Side-chain replacements in a minibinder against a bifunctional NMN adenylyltransferase/Nudix hydrolase

Bacterial target sequence: MSQRLYPARPIVGVGAVVVDDGHVLLIKRKYEPLALRWSLPGGGLEVGETLEVGVARELLEETGLVVRVGPVIEVFDRILRDEDGRVKYHFVLVDYLCVPVGGSLQAGDDVSEAEWVQLDALAPYQLTDKALEVISRAREMVMPDA

Starting binder sequence: MRTFAYLFRRLLSKKQKRRLIELFMEEERRARESGRFREGFDADKILARLFAELVKEIAEERQQ

None of these binders has been made or assayed, and all structures and binding effects are predictions.

1. The first candidate is A5K/A43Q. In the starting binder, which serves as the reference, Ala5 grazes the target's Leu60, Gly64 and Gln106, while Ala43 rests against its Val101. The pair is expected to reduce affinity sharply and is discarded. The new lysine hydrogen-bonds to the target backbone at Gln106 and Ala107, but the binder's Thr3 loses its bond to Gln106. Either larger side chain may disturb the fit.

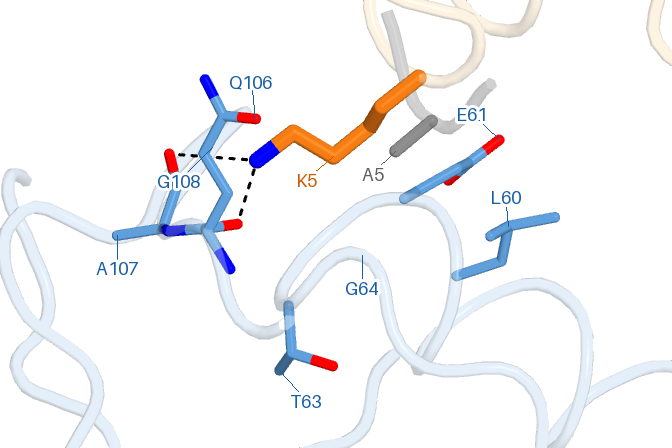
A5K near target Leu60, Gly64, Gln106 and Ala107, with the old side chain gray, the new one orange and target residues blue. In every panel, a dashed line is a polar contact in that particular model; the text follows the consensus of the predictions, so the two can differ.

2. T3H/K17R/R32Y alters Thr3, which hydrogen-bonds to target Gln106, Lys17, which forms a salt bridge with target Glu61, and Arg32, which lies against the like-charged target Arg68. Computed binding is essentially unchanged, so the reference stays. The histidine has no lasting contact, the arginine keeps the bridge, and the tyrosine hydrogen-bonds to Arg68. Gains and losses may cancel.

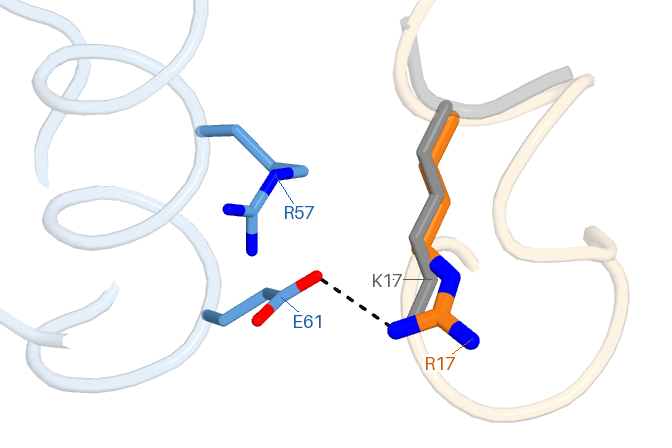
K17R beside target Arg57 and Glu61.

3. E28K/R32K replaces two second-helix residues that both touch the target's Arg68. The modelled interaction gets weaker, and the candidate is dropped. The binder's Lys32 leaves the interface, while its Lys28 puts a positive charge where a negative one faced Arg68, making repulsion a likely cause.

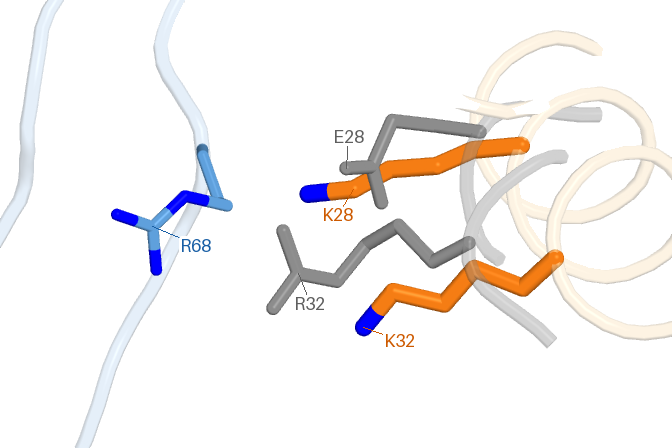
E28K/R32K with target Arg68.

4. F24Y/F37Y adds hydroxyl groups to Phe24, which lies on target Val66, and Phe37, a loop residue that brushes target Arg68. This is predicted to improve binding, and it becomes the reference. The binder's Tyr24 stays on Val66, while its Tyr37 and Arg32 now touch target Ala146. Arg32 also draws away from Arg68, which may relieve repulsion, though neither tyrosine can be credited separately.

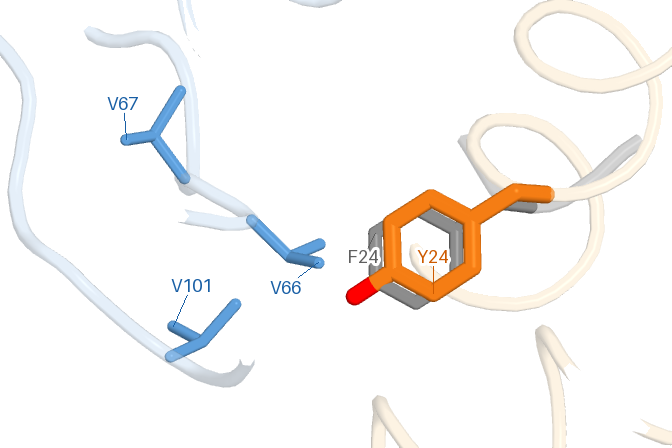
F24Y near target Val66, Val67 and Val101.

5. K17R/D44E concerns Lys17, now against the target's Arg57 and Glu61, and Asp44 in the third helix, which touches target Gly102 and hydrogen-bonds to the backbone of Gly103. Computed binding goes down, and neither replacement is kept. Both new residues preserve these contacts, but the binder's Arg10 loses a salt bridge to target Asp109. The longer glutamate may fit poorly against the glycines, although the local contacts do not show why.

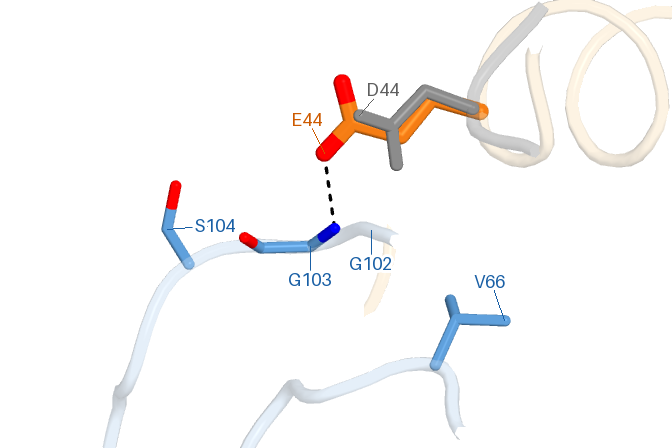
D44E beside target Gly102 and Gly103.

6. I21M/E22A changes neighbors that both contact the target's Val53, with Ile21 also reaching its Arg57. By the model, this candidate is less likely to bind, and it is set aside. The methionine shifts to target Ala56, Arg57 and Leu60, and the alanine only skims Val53. Uncovering this hydrophobic residue may be costly, as may the lost salt bridge between binder Lys14 and target Glu46.

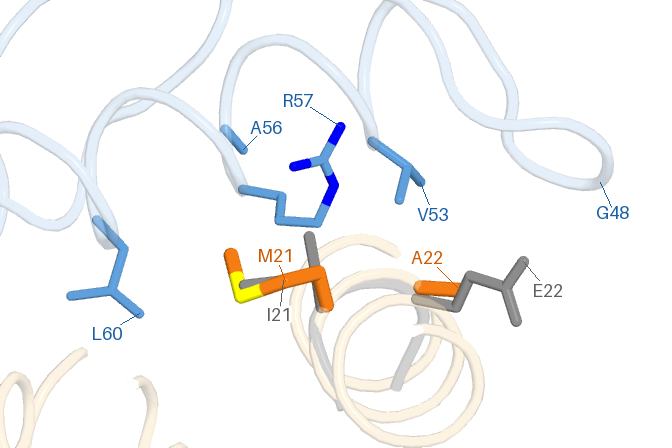
I21M/E22A among target Val53, Ala56, Arg57 and Leu60.

7. A5Q/K17R/I21M combines replacements at Ala5, loosely near target Leu60, Gly64 and Gln106, at Lys17, paired with target Glu61, and at Ile21, on target Val53 and Arg57. Predicted affinity holds level, and the reference stands. The glutamine hydrogen-bonds to the target backbone at Leu60, Glu61 and Gln106, but the binder's Thr3 and Arg9 lose bonds to the same region, suggesting an exchange of partners. The arginine keeps its bridge, and the methionine trades Val53 for Ala56.

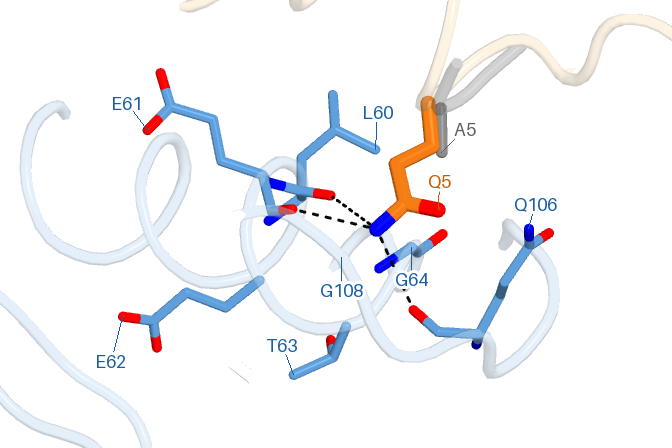
A5Q with target Leu60, Glu61, Gly64 and Gln106.

8. In E22A/M25L, the outgoing Glu22 touches target Val53, and Met25 covers target Glu52 and Val53. The modelled interaction is about as strong as before, and the pair is not adopted. The alanine again makes little contact, while the leucine keeps the methionine's partners and adds target Ala56. With binder Ile21 still present, this patch probably remains adequately covered.

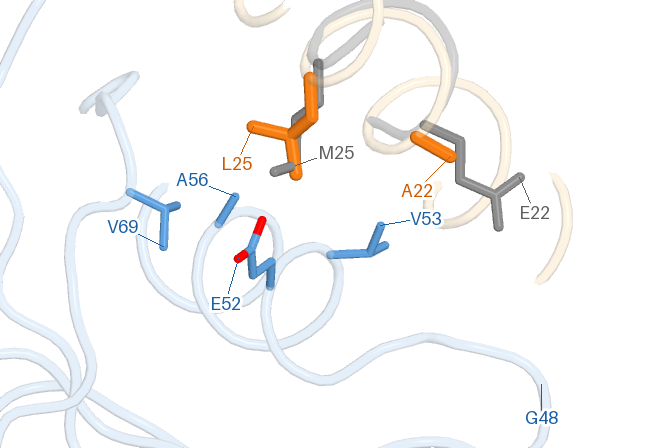
E22A/M25L near target Glu52, Val53 and Ala56.

9. K17R/R18S/E22A changes three second-helix residues: Lys17 at target Arg57 and Glu61, Arg18 at target Gly48 and Glu49, and Glu22 at target Val53. The combination is expected to enhance affinity and is carried forward as the reference. The serine hydrogen-bonds to both Glu49 and Arg57, the alanine sits against Val53, and the new arginine retains the lysine's contacts. The binder's Arg9 also gains a salt bridge to target Asp109. Smaller side chains may let the helix settle closer. Serine is the only replacement not seen earlier, but it may depend on its companions.

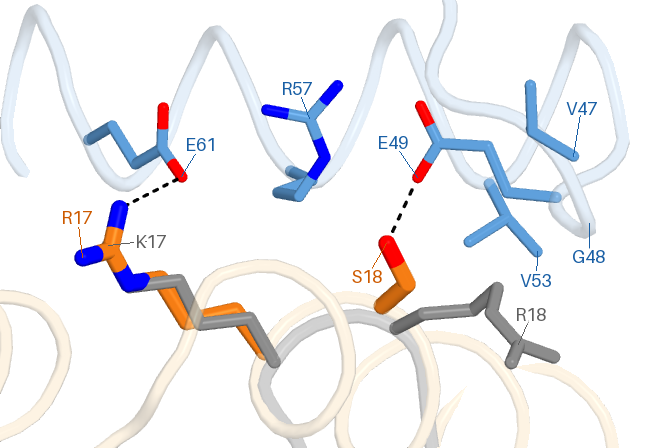
K17R/R18S with target Glu49, Arg57 and Glu61.

10. A5Q/M25L/A43P touches all three helices, at Ala5 near target Leu60, Gly64 and Gln106, Met25 on target Glu52 and Val53, and Ala43 on target Val101. Computed binding hardly moves, leaving the reference in place. Leucine and proline keep their predecessors' contacts. The glutamine again bonds to the target backbone as the binder's Thr3 and Arg9 lose bonds, apparently an even trade.

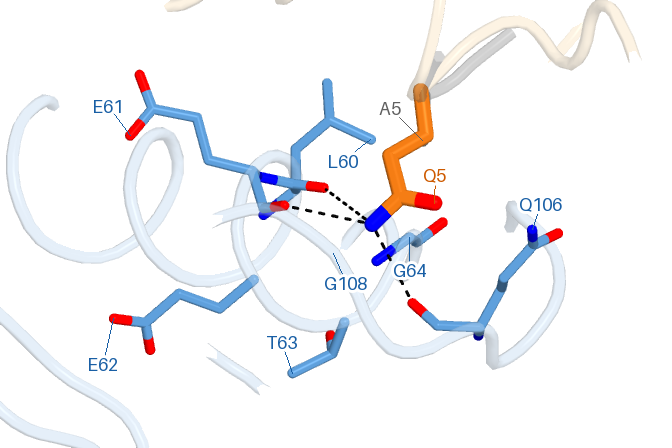
A5Q near target Leu60, Glu61, Gly64 and Gln106.

11. F4H/F8L replaces two first-helix phenylalanines that lie against target Leu60, with Phe8 also spanning target Arg57 and Glu61. The change is predicted to impair binding and is rejected. The histidine makes no sustained contact, and the new leucine reaches only Leu60. The broad nonpolar rings probably cover this surface better.

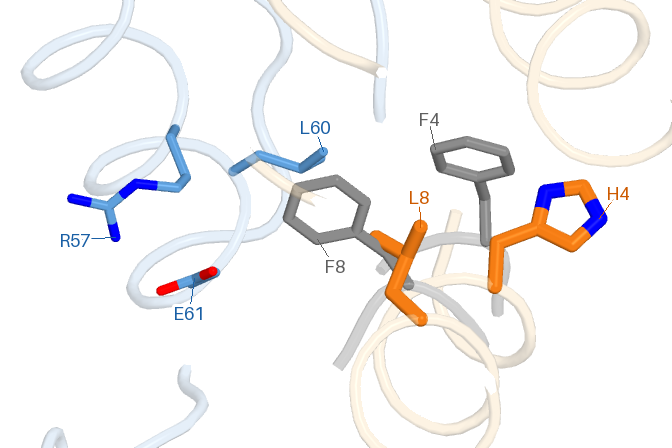
F4H/F8L with target Arg57, Leu60 and Glu61.

12. I21M/M25L/A43P varies Ile21, now on target Val53, Ala56 and Arg57, Met25 on target Glu52 and Val53, and Ala43 on target Val101. The model finds binding about equally likely, so the reference is retained. The new methionine exchanges Val53 for target Leu60, and the other two keep their partners. These positions seem to accept some variety in nonpolar shape.

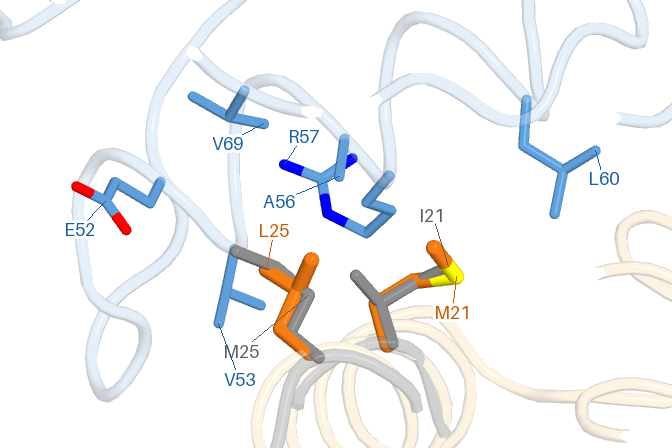
I21M/M25L along target Glu52, Val53, Ala56, Arg57 and Leu60.

13. T3M/Y6N/R32D replaces Thr3, hydrogen-bonded to target Gln106, Tyr6, which just reaches that residue, and Arg32, now only fleetingly near target Arg68. No appreciable change in affinity is expected, and none of the three is kept. The aspartate forms a salt bridge with Arg68, while the asparagine stays marginal and the methionine disengages. That loss, with the broken bridge from binder Arg9 to target Asp109, may offset the new pairing.

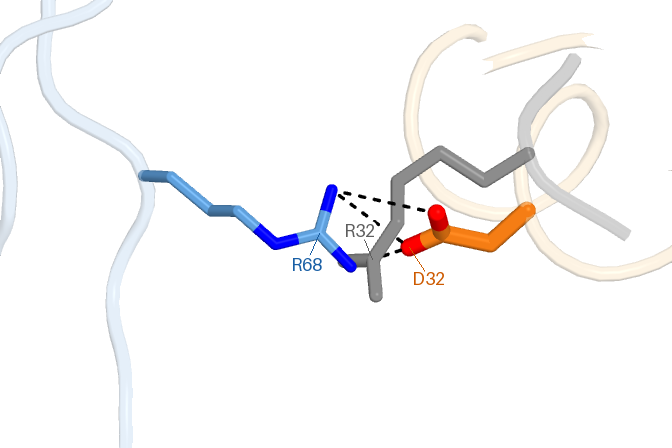
R32D beside target Arg68.

14. S18E/A43L enlarges Ser18, which hydrogen-bonds to target Glu49 and Arg57, and Ala43, which adjoins target Val101. Computed binding falls steeply, and the candidate is abandoned. No reliable bound arrangement emerges, so its contacts cannot be read. The new glutamate might be repelled by Glu49, or the leucine might crowd Val101.

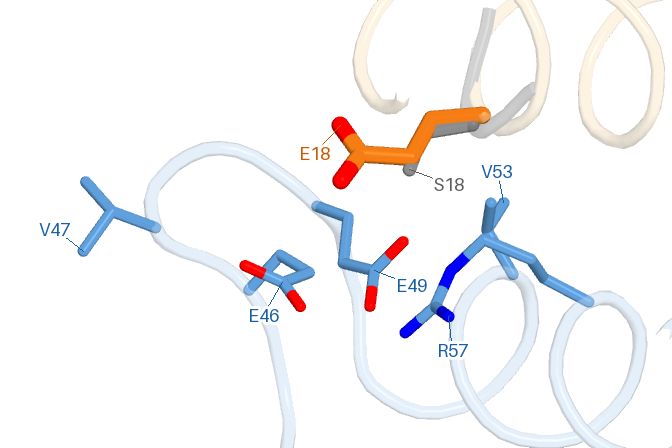
S18E with target Glu46, Glu49, Val53 and Arg57.

15. A5Q/M25L/R36S involves Ala5, lightly touching target Leu60, Gly64 and Gln106, Met25, on target Glu52 and Val53, and Arg36, a loop residue with no regular partner. Predicted binding remains similar, and the reference continues. The glutamine's backbone bonds again seem to substitute for those of binder Thr3 and Arg9. The leucine adds target Ala56, and the serine stays unengaged.

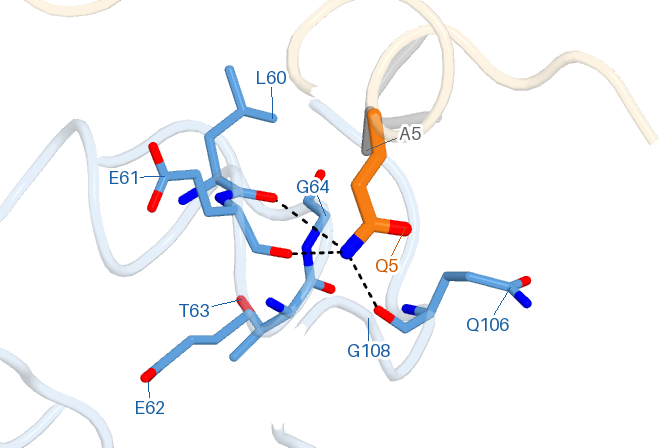
A5Q among target Leu60, Glu61, Gly64 and Gln106.

16. F4I/F8N/M25T alters Phe4 on target Leu60, Phe8 across target Arg57, Leu60 and Glu61, and Met25 on target Glu52 and Val53. The modelled interaction becomes much weaker, and the set is discarded. All three smaller residues make only glancing contact, and the binder's Arg9 loses its bridge to target Asp109. Lost hydrophobic coverage along the target helix is the likely explanation.

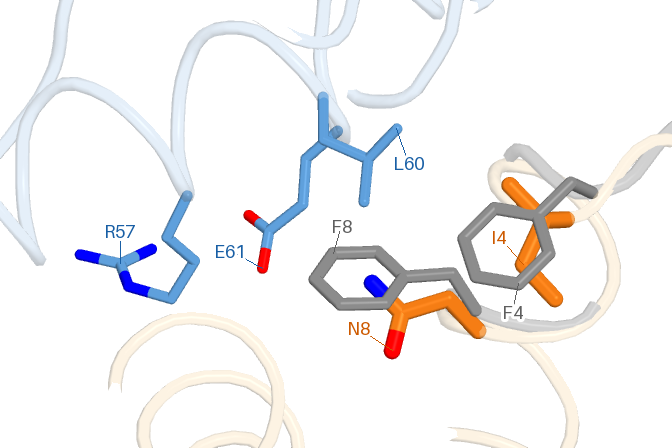
F4I/F8N near target Arg57, Leu60 and Glu61.

17. L11Y/R38E changes Leu11 in the first helix and Arg38 in a loop, neither of which consistently meets the target. Computed binding stays about the same, as does the reference. The new residues also lack partners, which probably explains the tolerance. The bridge from binder Arg9 to target Asp109 disappears without evident cost.

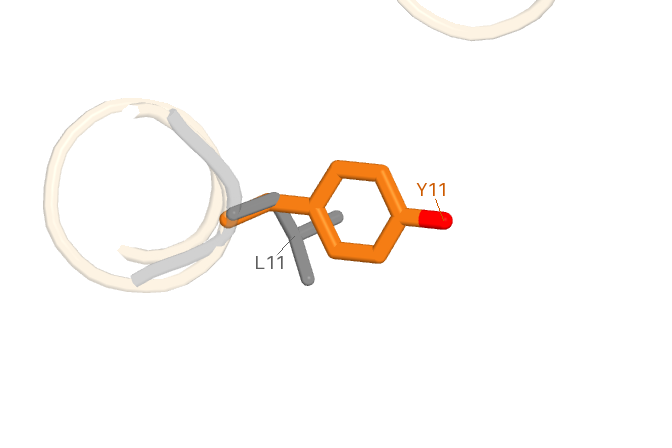
L11Y, with no target residue close enough to be drawn.

18. A5Q/A48E replaces Ala5, at the fringe of target Leu60, Gly64 and Gln106, and Ala48, a third-helix residue without stable target contact. Affinity is expected to be much the same, and the pair is not retained. The glutamate finds no partner, so this is the clearest view of the glutamine, whose backbone bonds appear only to compensate for those lost by binder Thr3 and Arg9.

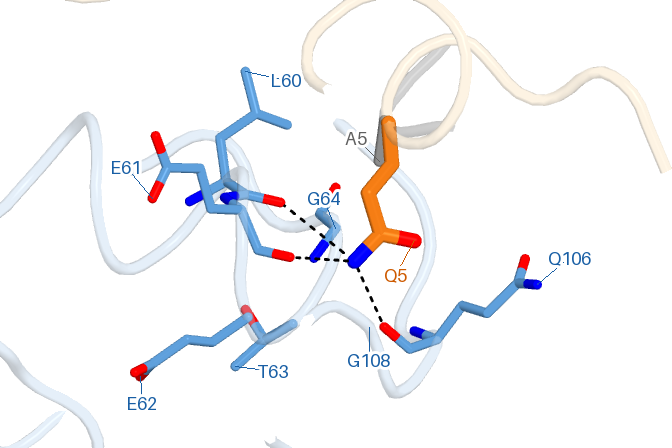
A5Q beside target Leu60, Glu61, Gly64 and Gln106.

The best design is candidate 9, which carries K17R/R18S/E22A/F24Y/F37Y. It is predicted to bind better than the starting binder, and its interface is modelled with confidence.

Final binder sequence: MRTFAYLFRRLLSKKQRSRLIALYMEEERRARESGRYREGFDADKILARLFAELVKEIAEERQQ

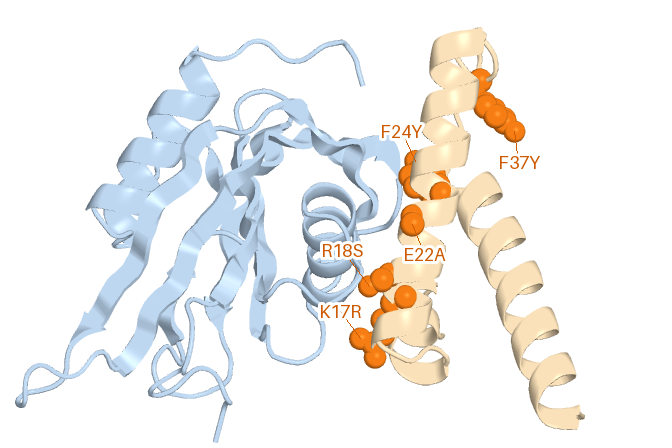
The final complex, with the target pale blue, the binder pale orange and side chains that differ from the start as orange spheres.

The predictions favor broad nonpolar coverage of the target helix from Glu52 to Glu61. On the binder, this means phenylalanines at 4 and 8 over target Leu60, and sizeable hydrophobic residues at 21 and 25 around target Val53. Binder Tyr24 and Leu47 cover target Val66, and the paired tyrosines at 24 and 37 are preferred to phenylalanines.

Around this core, the model favors a positive residue at binder position 17 for target Glu61 and, in combination, Ser18 bonding to target Glu49 and Arg57 with a small Ala22. Alanine or proline at binder position 43 suits target Val101, and aspartate at 44 suits the glycines that follow it. Extra hydrogen bonds from the binder's position 5 or a salt bridge from its position 32 bring no net predicted gain in the combinations tried.

The changes to avoid are smaller or polar residues at binder positions 4, 8 and 25, and a positive charge at 28 facing target Arg68. Lysine at 5, glutamate at 18 or 44, and glutamine or leucine at 43 also warrant caution, although each appears only alongside another replacement.